The target is the hydrogenase maturation factor HypA from the Terrabacteria group.

Target sequence: MHELAITEDILTAALDAARRAGARAIRRLHLMLSSASHIEPETVRLHFTLISRGTPAEGAELVFNTRAVEQVCRHCGRVFTATSDLTCPACGAPALPEPADHEMTLEDIDVDVPAERS

Starting nanobody, numbered sequentially along its chain: EVQLVESGGGLVQAGGSLRLSCAASGFTISNSNAYWYRQAPGKEREWVAAIFKGGSTEYADSVKGRFTISRDNSKNTVYLQMNSLKPEDTAVYYCNVLYEDEDGGWKLYWGQGTQVTVSS

The two are predicted to dock like this:
Amino acid sequence: MHELAITEDILTAALDAARRAGARAIRRLHLMLSSASHIEPETVRLHFTLISRGTPAEGAELVFNTRAVEQVCRHCGRVFTATSDLTCPACGAPALPEPADHEMTLEDIDVDVPAERS
Amino acid sequence: EVQLVESGGGLVQAGGSLRLSCAASGFTISNSNAYWYRQAPGKEREWVAAIFKGGSTEYADSVKGRFTISRDNSKNTVYLQMNSLKPEDTAVYYCNVLYEDEDGGWKLYWGQGTQVTVSS
Repeated sequence: MHELAITEDILTAALDAARRAGARAIRRLHLMLSSASHIEPETVRLHFTLISRGTPAEGAELVFNTRAVEQVCRHCGRVFTATSDLTCPACGAPALPEPADHEMTLEDIDVDVPAERS
Repeated sequence: EVQLVESGGGLVQAGGSLRLSCAASGFTISNSNAYWYRQAPGKEREWVAAIFKGGSTEYADSVKGRFTISRDNSKNTVYLQMNSLKPEDTAVYYCNVLYEDEDGGWKLYWGQGTQVTVSS
């Protein structure tokens, strides 16, 4: 239940942040996606659309920004950006997988708040 | 204070029916979104059905026409009626509820799951 659980965690985090900001609606979520992740953004979007209905997050845009995960190849010593194929681009040796709780995180939200100008 | 108690799972032959229940306490179920998920052995948990605060429903394609989600406000309970069951419906079924508490906070709760086993 990997993408489902992550999507639910993101939704509850966004709703909590919106509540703390006094927001009426969430327009956008900024999500950091690990370069080493197998998470499919389209699956996350589909599930988010479903579970956000009737909440302040309904209709919010999801923006995915990839975080480059750098590793040192244990075979050839090359520093490289890990991808979901989990191999060293120079020699083909296996790379380390991303821990599950680091694959995608909520970075920030854009919200609508009642405007109170002085 | 919020509790979800699932029941109704069991062993059934293919083509048979089961009704799952998710009894809620600590809030009024009509003011929430409720969801059913399932997890088959060795598979990822997947969404099955939803009933929203306004009463509208949605279903995963794999269960459309066979499963019906419903809500009984007098019993504060959400149901999943499962008809024409297939062996691929074998899974642990989970009730999941998203509700807004009186402080404006949104809370998401899970039941502990109920096993459904469909034999051929």

All structures and changes in binding here come from prediction, not measurement.

## Mutant 1

The reference, meaning the best design so far, is the starting nanobody. Its Phe52 in CDR2 rests against HypA's Arg53, while in CDR3 Asn96 grazes HypA's Glu8, and Asp103 and Gly105 graze HypA's Arg19. Could p.Phe52Gly, p.Asn96Asp, p.Asp103Gly and p.Gly105Ile weaken the predicted interaction?

Yes, they likely weaken it, so the reference stays. No reliable complex emerges. Losing the ring and placing an acid near the target's glutamate are both plausible causes.

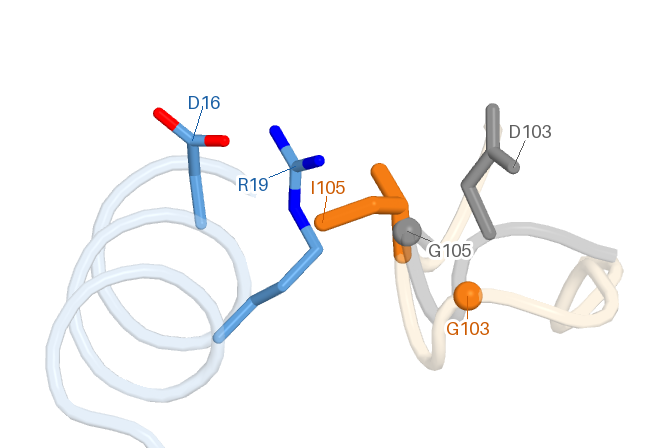
Mutations p.Gly105Ile and p.Asp103Gly overlaid on the reference pose near HypA's Asp16 and Arg19, with old side chains gray, new ones orange and target residues blue. Here and below, any dashes link polar atoms that lie close in one sampled model; the text goes by what most predictions agree on, which may be fewer bonds.

## Mutant 2

Ser56 in CDR2 hydrogen-bonds to HypA's Arg53. In CDR3, Leu108 lies against HypA's Glu8 and Thr12, Leu98 brushes HypA's Leu11, Ile51 and Thr55, and Asn96 grazes the same glutamate. Would a mutant with p.Ser56Leu, p.Asn96Thr, p.Leu98Val and p.Leu108Gln be expected to bind less well than the reference?

Yes, far weaker binding is predicted. The pose is uncertain, but sacrificing a hydrogen bond and hydrophobic bulk together could explain it.

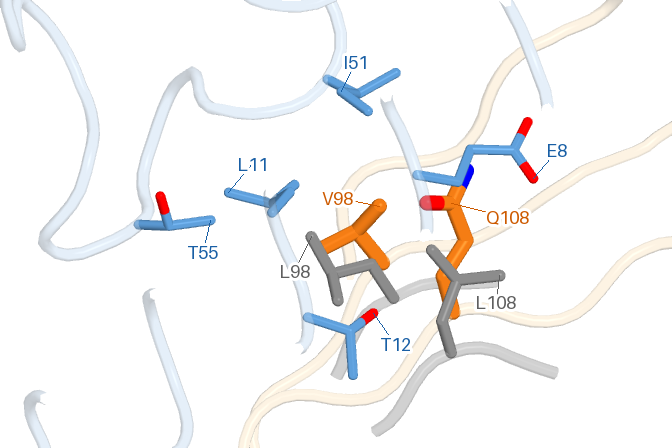
Mutations p.Leu108Gln and p.Leu98Val with HypA's Glu8, Leu11, Thr12, Ile51 and Thr55.

## Mutant 3

Phe52 covers HypA's Arg53, and Gly104 and Gly105 skim HypA's Arg19. Is predicted binding diminished by p.Phe52Met, p.Gly104Ile and p.Gly105Ala?

Yes, predicted binding is greatly diminished, with no dependable pose. Methionine lacks a flat face for arginine, and replacing both glycines may restrict CDR3.

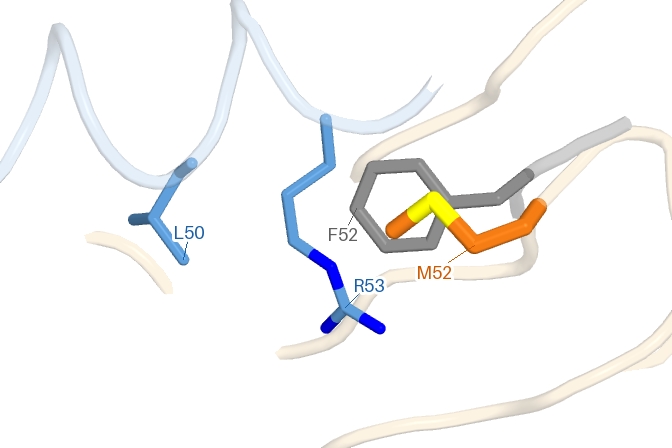
Mutation p.Phe52Met with HypA's Leu50 and Arg53.

## Mutant 4

Gly54 in CDR2 has no lasting contact with the target. Is p.Gly54Asp expected to give HypA a stronger partner?

Yes, a stronger one is predicted, and it becomes the reference. The aspartate makes no lasting contact either, so contacts do not explain the gain. Longer-range attraction to HypA's Arg53 is one possibility.

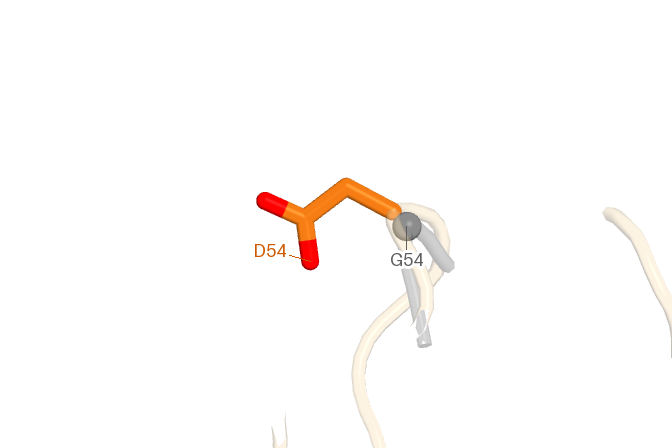
Mutation p.Gly54Asp, with no target residue close enough to draw.

## Mutant 5

Phe52, Ser56 and Glu58 meet HypA's Arg53 through packing, a hydrogen bond and a salt bridge, respectively, while Asn96 grazes HypA's Glu8. Could p.Phe52Lys, p.Ser56Asp, p.Glu58Gly and p.Asn96Lys weaken the modelled interaction?

Yes, they likely weaken it greatly, and no convincing complex forms. Putting lysine beside the arginine while removing a salt bridge may outweigh anything the new aspartate offers.

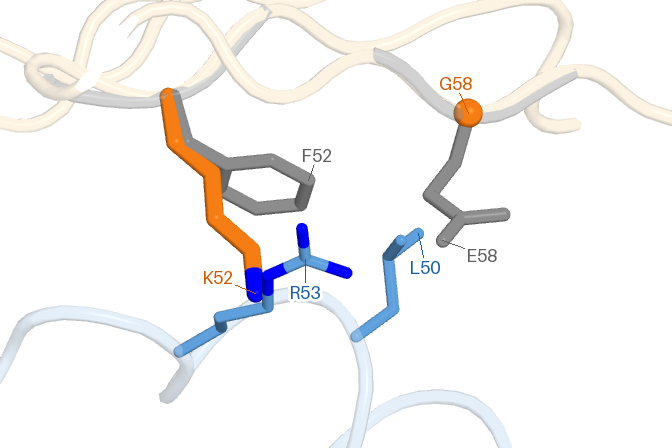
Mutations p.Phe52Lys and p.Glu58Gly overlaid on the reference pose by HypA's Leu50 and Arg53.

## Mutant 6

Tyr35 in CDR1 contacts HypA's Ile51 and hydrogen-bonds to its backbone. Trp106 in CDR3 covers HypA's Leu15, Thr55 and Pro56, Leu98 brushes the neighboring surface, and Phe52 meets HypA's Arg53. Would poorer binding be expected with p.Tyr35Val, p.Phe52Ile, p.Leu98Lys and p.Trp106Tyr?

Yes, much poorer binding is expected. With no trustworthy pose, one can only infer that shrinking aromatic residues and bringing charge to a hydrophobic patch is costly.

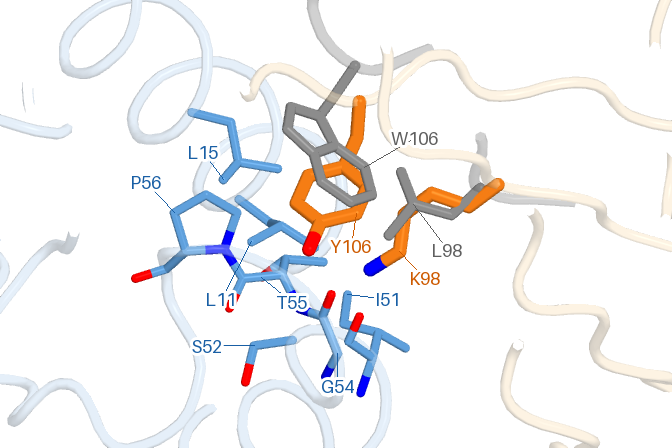
Mutations p.Trp106Tyr and p.Leu98Lys overlaid on the reference pose near HypA's Leu11, Leu15, Ile51, Thr55 and Pro56.

## Mutant 7

The nanobody's Ala50 in CDR2 lightly touches HypA's Leu50. Is computed binding diminished by p.Ala50Ser?

Yes, sharply so in the prediction, which finds no reliable pose. So light a contact hardly explains this isolated effect. Perhaps the site is tight and nonpolar, unsuited to an added hydroxyl.

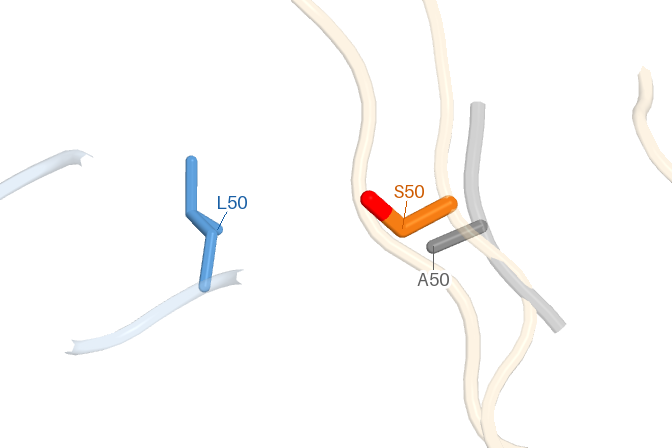
Mutation p.Ala50Ser with HypA's Leu50.

## Mutant 8

Ala50 grazes HypA's Leu50, and Leu108 meets HypA's Glu8. Leu98 and Trp106 flank HypA's Thr55, with the tryptophan also covering HypA's Leu15 and Pro56. Are p.Ala50Leu, p.Leu98Gly, p.Trp106Leu and p.Leu108Tyr expected to make a stronger partner?

No, a far weaker one is predicted, without a credible pose. Crowding at position 50 and lost packing at 98 and 106 could each contribute.

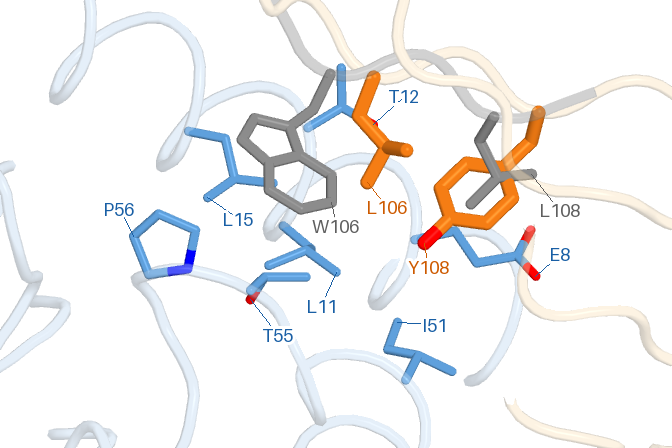
Mutations p.Trp106Leu and p.Leu108Tyr with HypA's Glu8, Leu11, Thr12, Leu15, Thr55 and Pro56.

## Mutant 9

Tyr35 holds HypA's Ile51, Phe52 and Ser56 engage HypA's Arg53, and Trp106 spans HypA's Leu15, Thr55 and Pro56. Could p.Tyr35Val, p.Phe52Gln, p.Ser56Trp and p.Trp106Phe weaken the predicted interaction?

Yes, they likely weaken it severely. The binding position is unresolved, perhaps because aromatic contacts shrink or vanish across the interface.

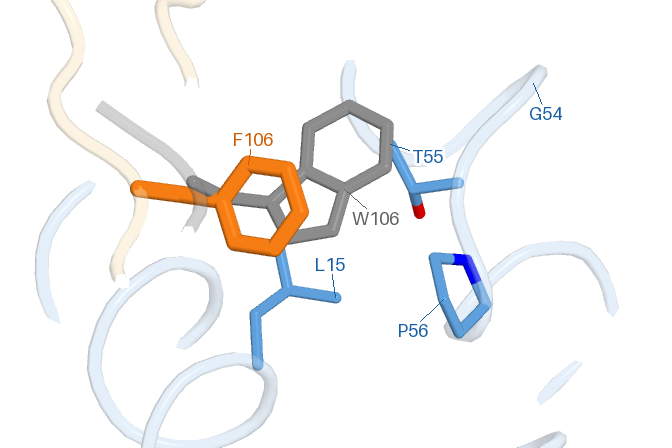
Mutation p.Trp106Phe overlaid on the reference pose by HypA's Leu15, Gly54, Thr55 and Pro56.

## Mutant 10

Phe52 meets HypA's Arg53 and Leu108 meets HypA's Glu8, while Leu98 and Gly104 skim HypA's Leu11 and Arg19, respectively. Would weaker binding be expected with p.Phe52Glu, p.Leu98Met, p.Gly104Leu and p.Leu108Ile?

Yes, weaker binding is predicted. Met98 settles against HypA's Leu11 and Thr55, Ile108 adds HypA's Thr12, and Leu104 makes no lasting contact. Glu52 touches the arginine without a salt bridge, so it may be a poor substitute for the ring. Framework Tyr37 also loses HypA's His47.

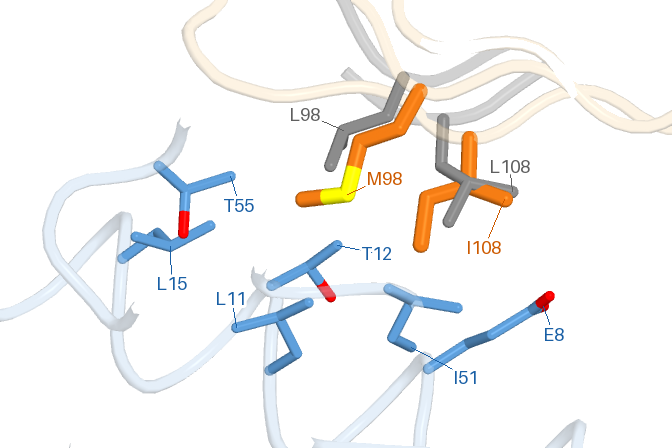
Mutations p.Leu98Met and p.Leu108Ile with HypA's Glu8, Leu11, Thr12 and Thr55.

## Mutant 11

Asn33 in CDR1 hydrogen-bonds to the backbone of HypA's Arg53, which Ser56 and Glu58 also hold. Gly105 skims HypA's Arg19. Is modelled binding diminished by p.Asn33Ala, p.Ser56Asn, p.Glu58Asp and p.Gly105Asn?

Yes, predicted binding is diminished. Asn105 gains a hydrogen bond to the target's Arg19, but Ala33 and the shorter Asp58 lose contact, and Asn56 only grazes the target's Arg53. Dismantling that polar network probably outweighs the gain.

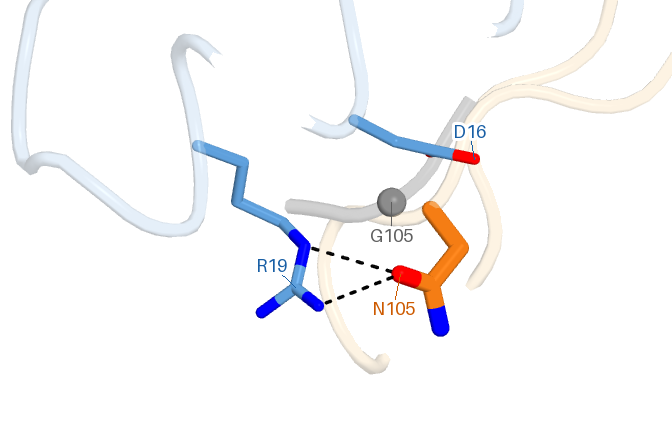
Mutation p.Gly105Asn with HypA's Asp16 and Arg19.

## Mutant 12

Phe52 and Ser56 engage HypA's Arg53, Leu98 brushes HypA's Leu11, Ile51 and Thr55, and Trp106 covers the adjoining patch. Are p.Phe52Met, p.Ser56Arg, p.Leu98Phe and p.Trp106Phe expected to give HypA a stronger partner?

No, a much weaker one is predicted, and its placement is uncertain. Repulsion between arginines and reduced aromatic coverage at 52 and 106 are reasonable suspects.

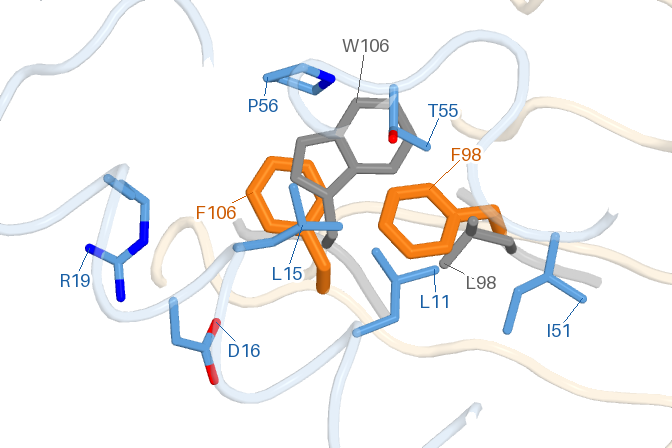
Mutations p.Trp106Phe and p.Leu98Phe with HypA's Leu11, Leu15, Ile51, Thr55 and Pro56.

## Mutant 13

Tyr35 hydrogen-bonds to the backbone of HypA's Ile51. Asn96, Leu98 and Asp103 lightly touch HypA's Glu8, Leu11 and Arg19, respectively. Could p.Tyr35Phe, p.Asn96Leu, p.Leu98Tyr and p.Asp103Glu weaken the computed interaction?

Yes, they likely weaken it. Tyr98 fits against HypA's Leu11, Leu15 and Thr55 and hydrogen-bonds to HypA's Thr12, while Leu96 and Glu103 remain marginal. Phe35 still packs but cannot make the backbone hydrogen bond, which may matter more than the added contacts.

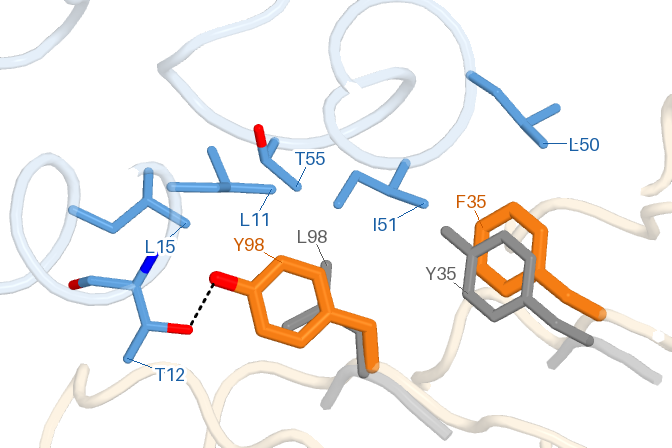
Mutations p.Leu98Tyr and p.Tyr35Phe with HypA's Leu11, Thr12, Leu15, Leu50 and Ile51.

## Mutant 14

Phe52 rests on HypA's Arg53, Leu98 brushes HypA's Leu11, Ile51 and Thr55, and Gly104 skims HypA's Arg19. Would a mutant with p.Phe52Glu, p.Leu98Tyr and p.Gly104Tyr be predicted to bind less well?

Yes, far weaker binding is expected, with no dependable complex. Tyr98 accompanies a loss again and may be too bulky, although losing the ring or the flexible glycine could equally be responsible.

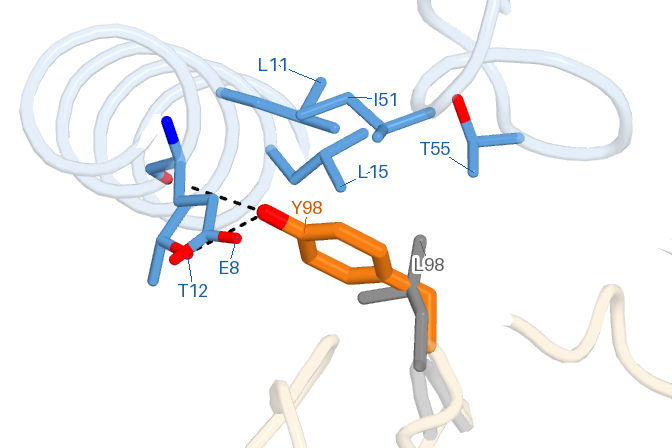
Mutation p.Leu98Tyr with HypA's Leu11, Thr12, Leu15, Ile51 and Thr55.

## Mutant 15

Ser56 hydrogen-bonds to HypA's Arg53, Gly105 skims HypA's Arg19, and Leu108 meets HypA's Glu8. Is predicted binding diminished by p.Ser56Asp, p.Gly105Tyr and p.Leu108Phe?

No, predicted binding is enhanced, and this becomes the reference. Asp56 forms a salt bridge with the target's Arg53, and Tyr105 lies against the target's Arg19 and hydrogen-bonds to it. Phe108 spreads over HypA's Glu8, Leu11, Thr12 and Ile51, while Tyr35 shifts its backbone hydrogen bond to HypA's Leu50. Charge pairing and broader packing probably both help, though no mutation is isolated.

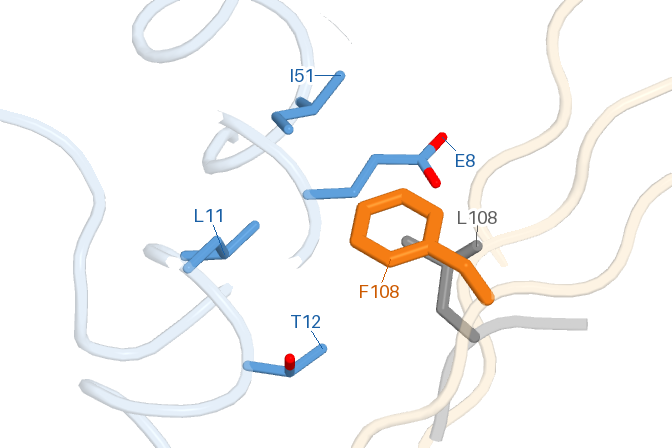
Mutation p.Leu108Phe with HypA's Glu8, Leu11, Thr12 and Ile51.

## Mutant 16

Asp56 and Glu58 form salt bridges with HypA's Arg53, the backbone of Asp103 bonds to HypA's Arg19, and Phe108 reaches HypA's Glu8, Leu11, Thr12 and Ile51. Are p.Asp56Phe, p.Glu58Pro, p.Asp103Ala and p.Phe108Leu expected to make a stronger partner?

No, a weaker one is predicted. Ala103 keeps the backbone bond, but Phe56 and Pro58 cannot form salt bridges, and Leu108 retains only the target's Glu8. Those losses likely account for the decline.

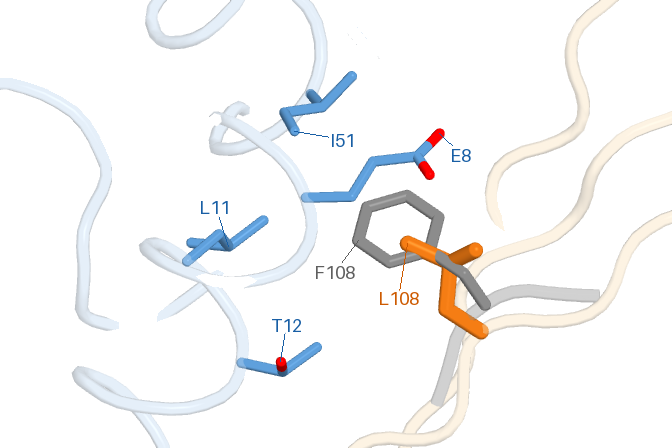
Mutation p.Phe108Leu with HypA's Glu8, Leu11, Thr12 and Ile51.

## Mutant 17

Phe52 contacts HypA's Leu50 and Arg53. Phe108 covers the patch around HypA's Leu11, which Leu98 brushes, and Gly104 skims HypA's Arg19. Could p.Phe52Leu, p.Leu98Tyr, p.Gly104Pro and p.Phe108His weaken the modelled interaction?

Yes, they likely weaken it greatly. Tyr98 reaches HypA's Leu11, Thr12 and Leu15, but Leu52 keeps only the target's Arg53 and the more polar His108 only the target's Glu8. The hydrogen bonds to HypA's Arg19 also vanish, possibly because proline reshapes CDR3.

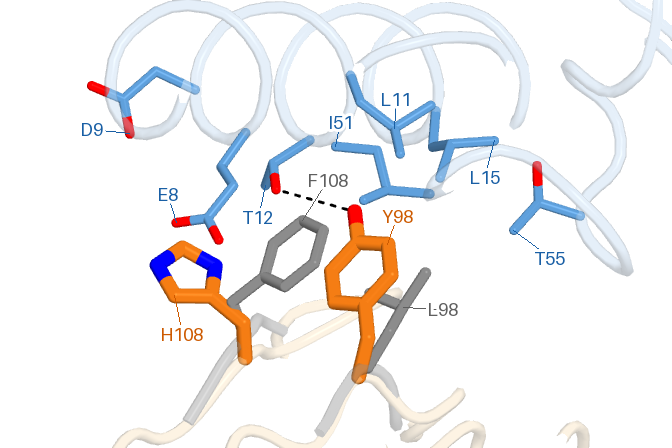
Mutations p.Phe108His and p.Leu98Tyr with HypA's Glu8, Leu11, Thr12, Leu15 and Ile51.

## Mutant 18

Phe52 lies against HypA's Leu50 and Arg53, while Ser32 in CDR1 and Glu102 and Lys107 in CDR3 make no lasting contact. Would poorer binding be expected with p.Ser32Ala, p.Phe52Trp, p.Glu102Asp and p.Lys107Thr?

No, better binding is predicted, and this becomes the reference. Trp52 keeps the same partners and the other new residues stay clear of the target, while Glu58 loses its salt bridge and Asp103 its backbone bond. Contacts leave the gain unexplained, though a broader ring may cover the arginine better.

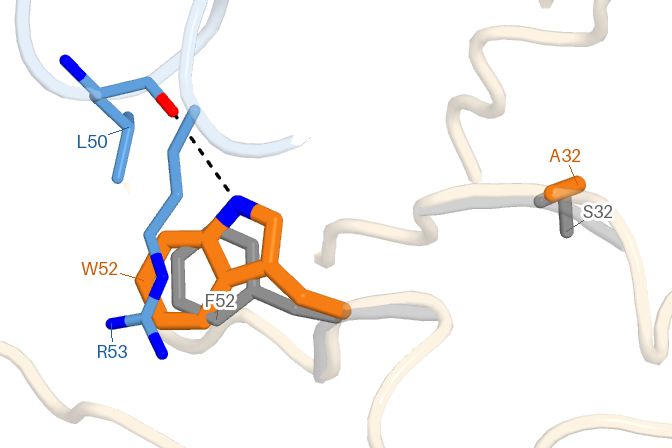
Mutations p.Phe52Trp and p.Ser32Ala with HypA's Leu50 and Arg53.

## Mutant 19

Asp56 pairs with HypA's Arg53, and Leu98 brushes HypA's Leu11, Ile51 and Thr55. Tyr105 hydrogen-bonds to HypA's Arg19, which Gly104 skims. Is computed binding diminished by p.Asp56Ser, p.Leu98Asp, p.Gly104Ala and p.Tyr105Arg?

Yes, predicted binding is greatly diminished. Ser56 trades the salt bridge for a hydrogen bond, and Ala104 remains marginal. Arg105 faces the target's like-charged Arg19 and Asp98 sits by a largely nonpolar surface, both probably unfavorable.

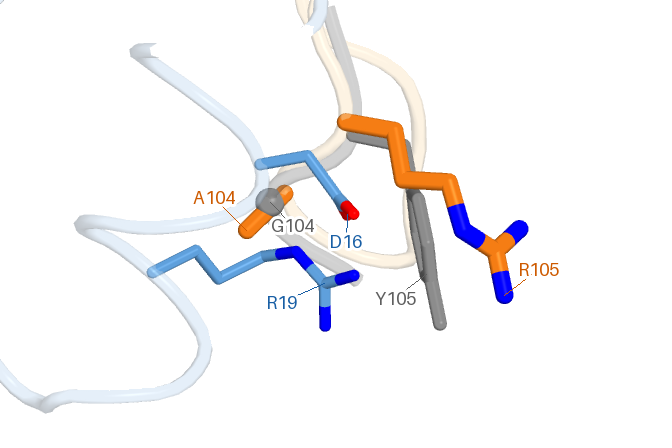
Mutations p.Tyr105Arg and p.Gly104Ala with HypA's Asp16 and Arg19.

## What HypA wants from a binder

The best design is mutant 18, which also carries the mutations of mutants 4 and 15. It is predicted to bind far better than the starting nanobody, with a confidently modelled interface.

Final sequence: EVQLVESGGGLVQAGGSLRLSCAASGFTISNANAYWYRQAPGKEREWVAAIWKDGDTEYADSVKGRFTISRDNSKNTVYLQMNSLKPEDTAVYYCNVLYEDDDGYWTFYWGQGTQVTVSS

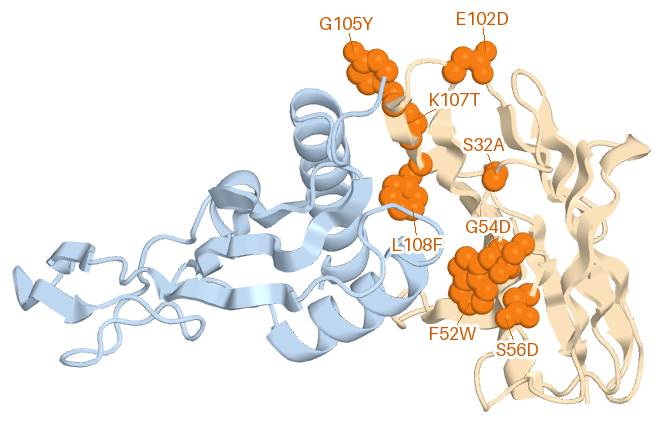
The final complex, with HypA pale blue, the nanobody pale orange and side chains that differ from the start as orange spheres.

The predictions favor surrounding HypA's Arg53 with a broad ring and short acids. The nanobody supplies Trp52, Asp54 and Asp56, and both aspartates form salt bridges in the final model. Its Asn33 and Tyr35 hydrogen-bond to the target's backbone at Arg53 and Leu50, while framework Trp47 also contacts that leucine.

In CDR3, the predictions favor aromatic side chains: Tyr105 for HypA's Arg19, Trp106 for HypA's Leu15, Thr55 and Pro56, and Phe108 for HypA's Glu8, Leu11, Thr12 and Ile51. Framework Tyr37 and Trp110 add contacts with HypA's Leu4.

They disfavor positive charge facing either target arginine, losing the ring at 52, shrinking Trp106, and replacing Tyr35, Leu98 or Gly104, although these changes all come in combinations. The clearest isolated warning is serine at the nanobody's position 50, where the predictions favor keeping alanine.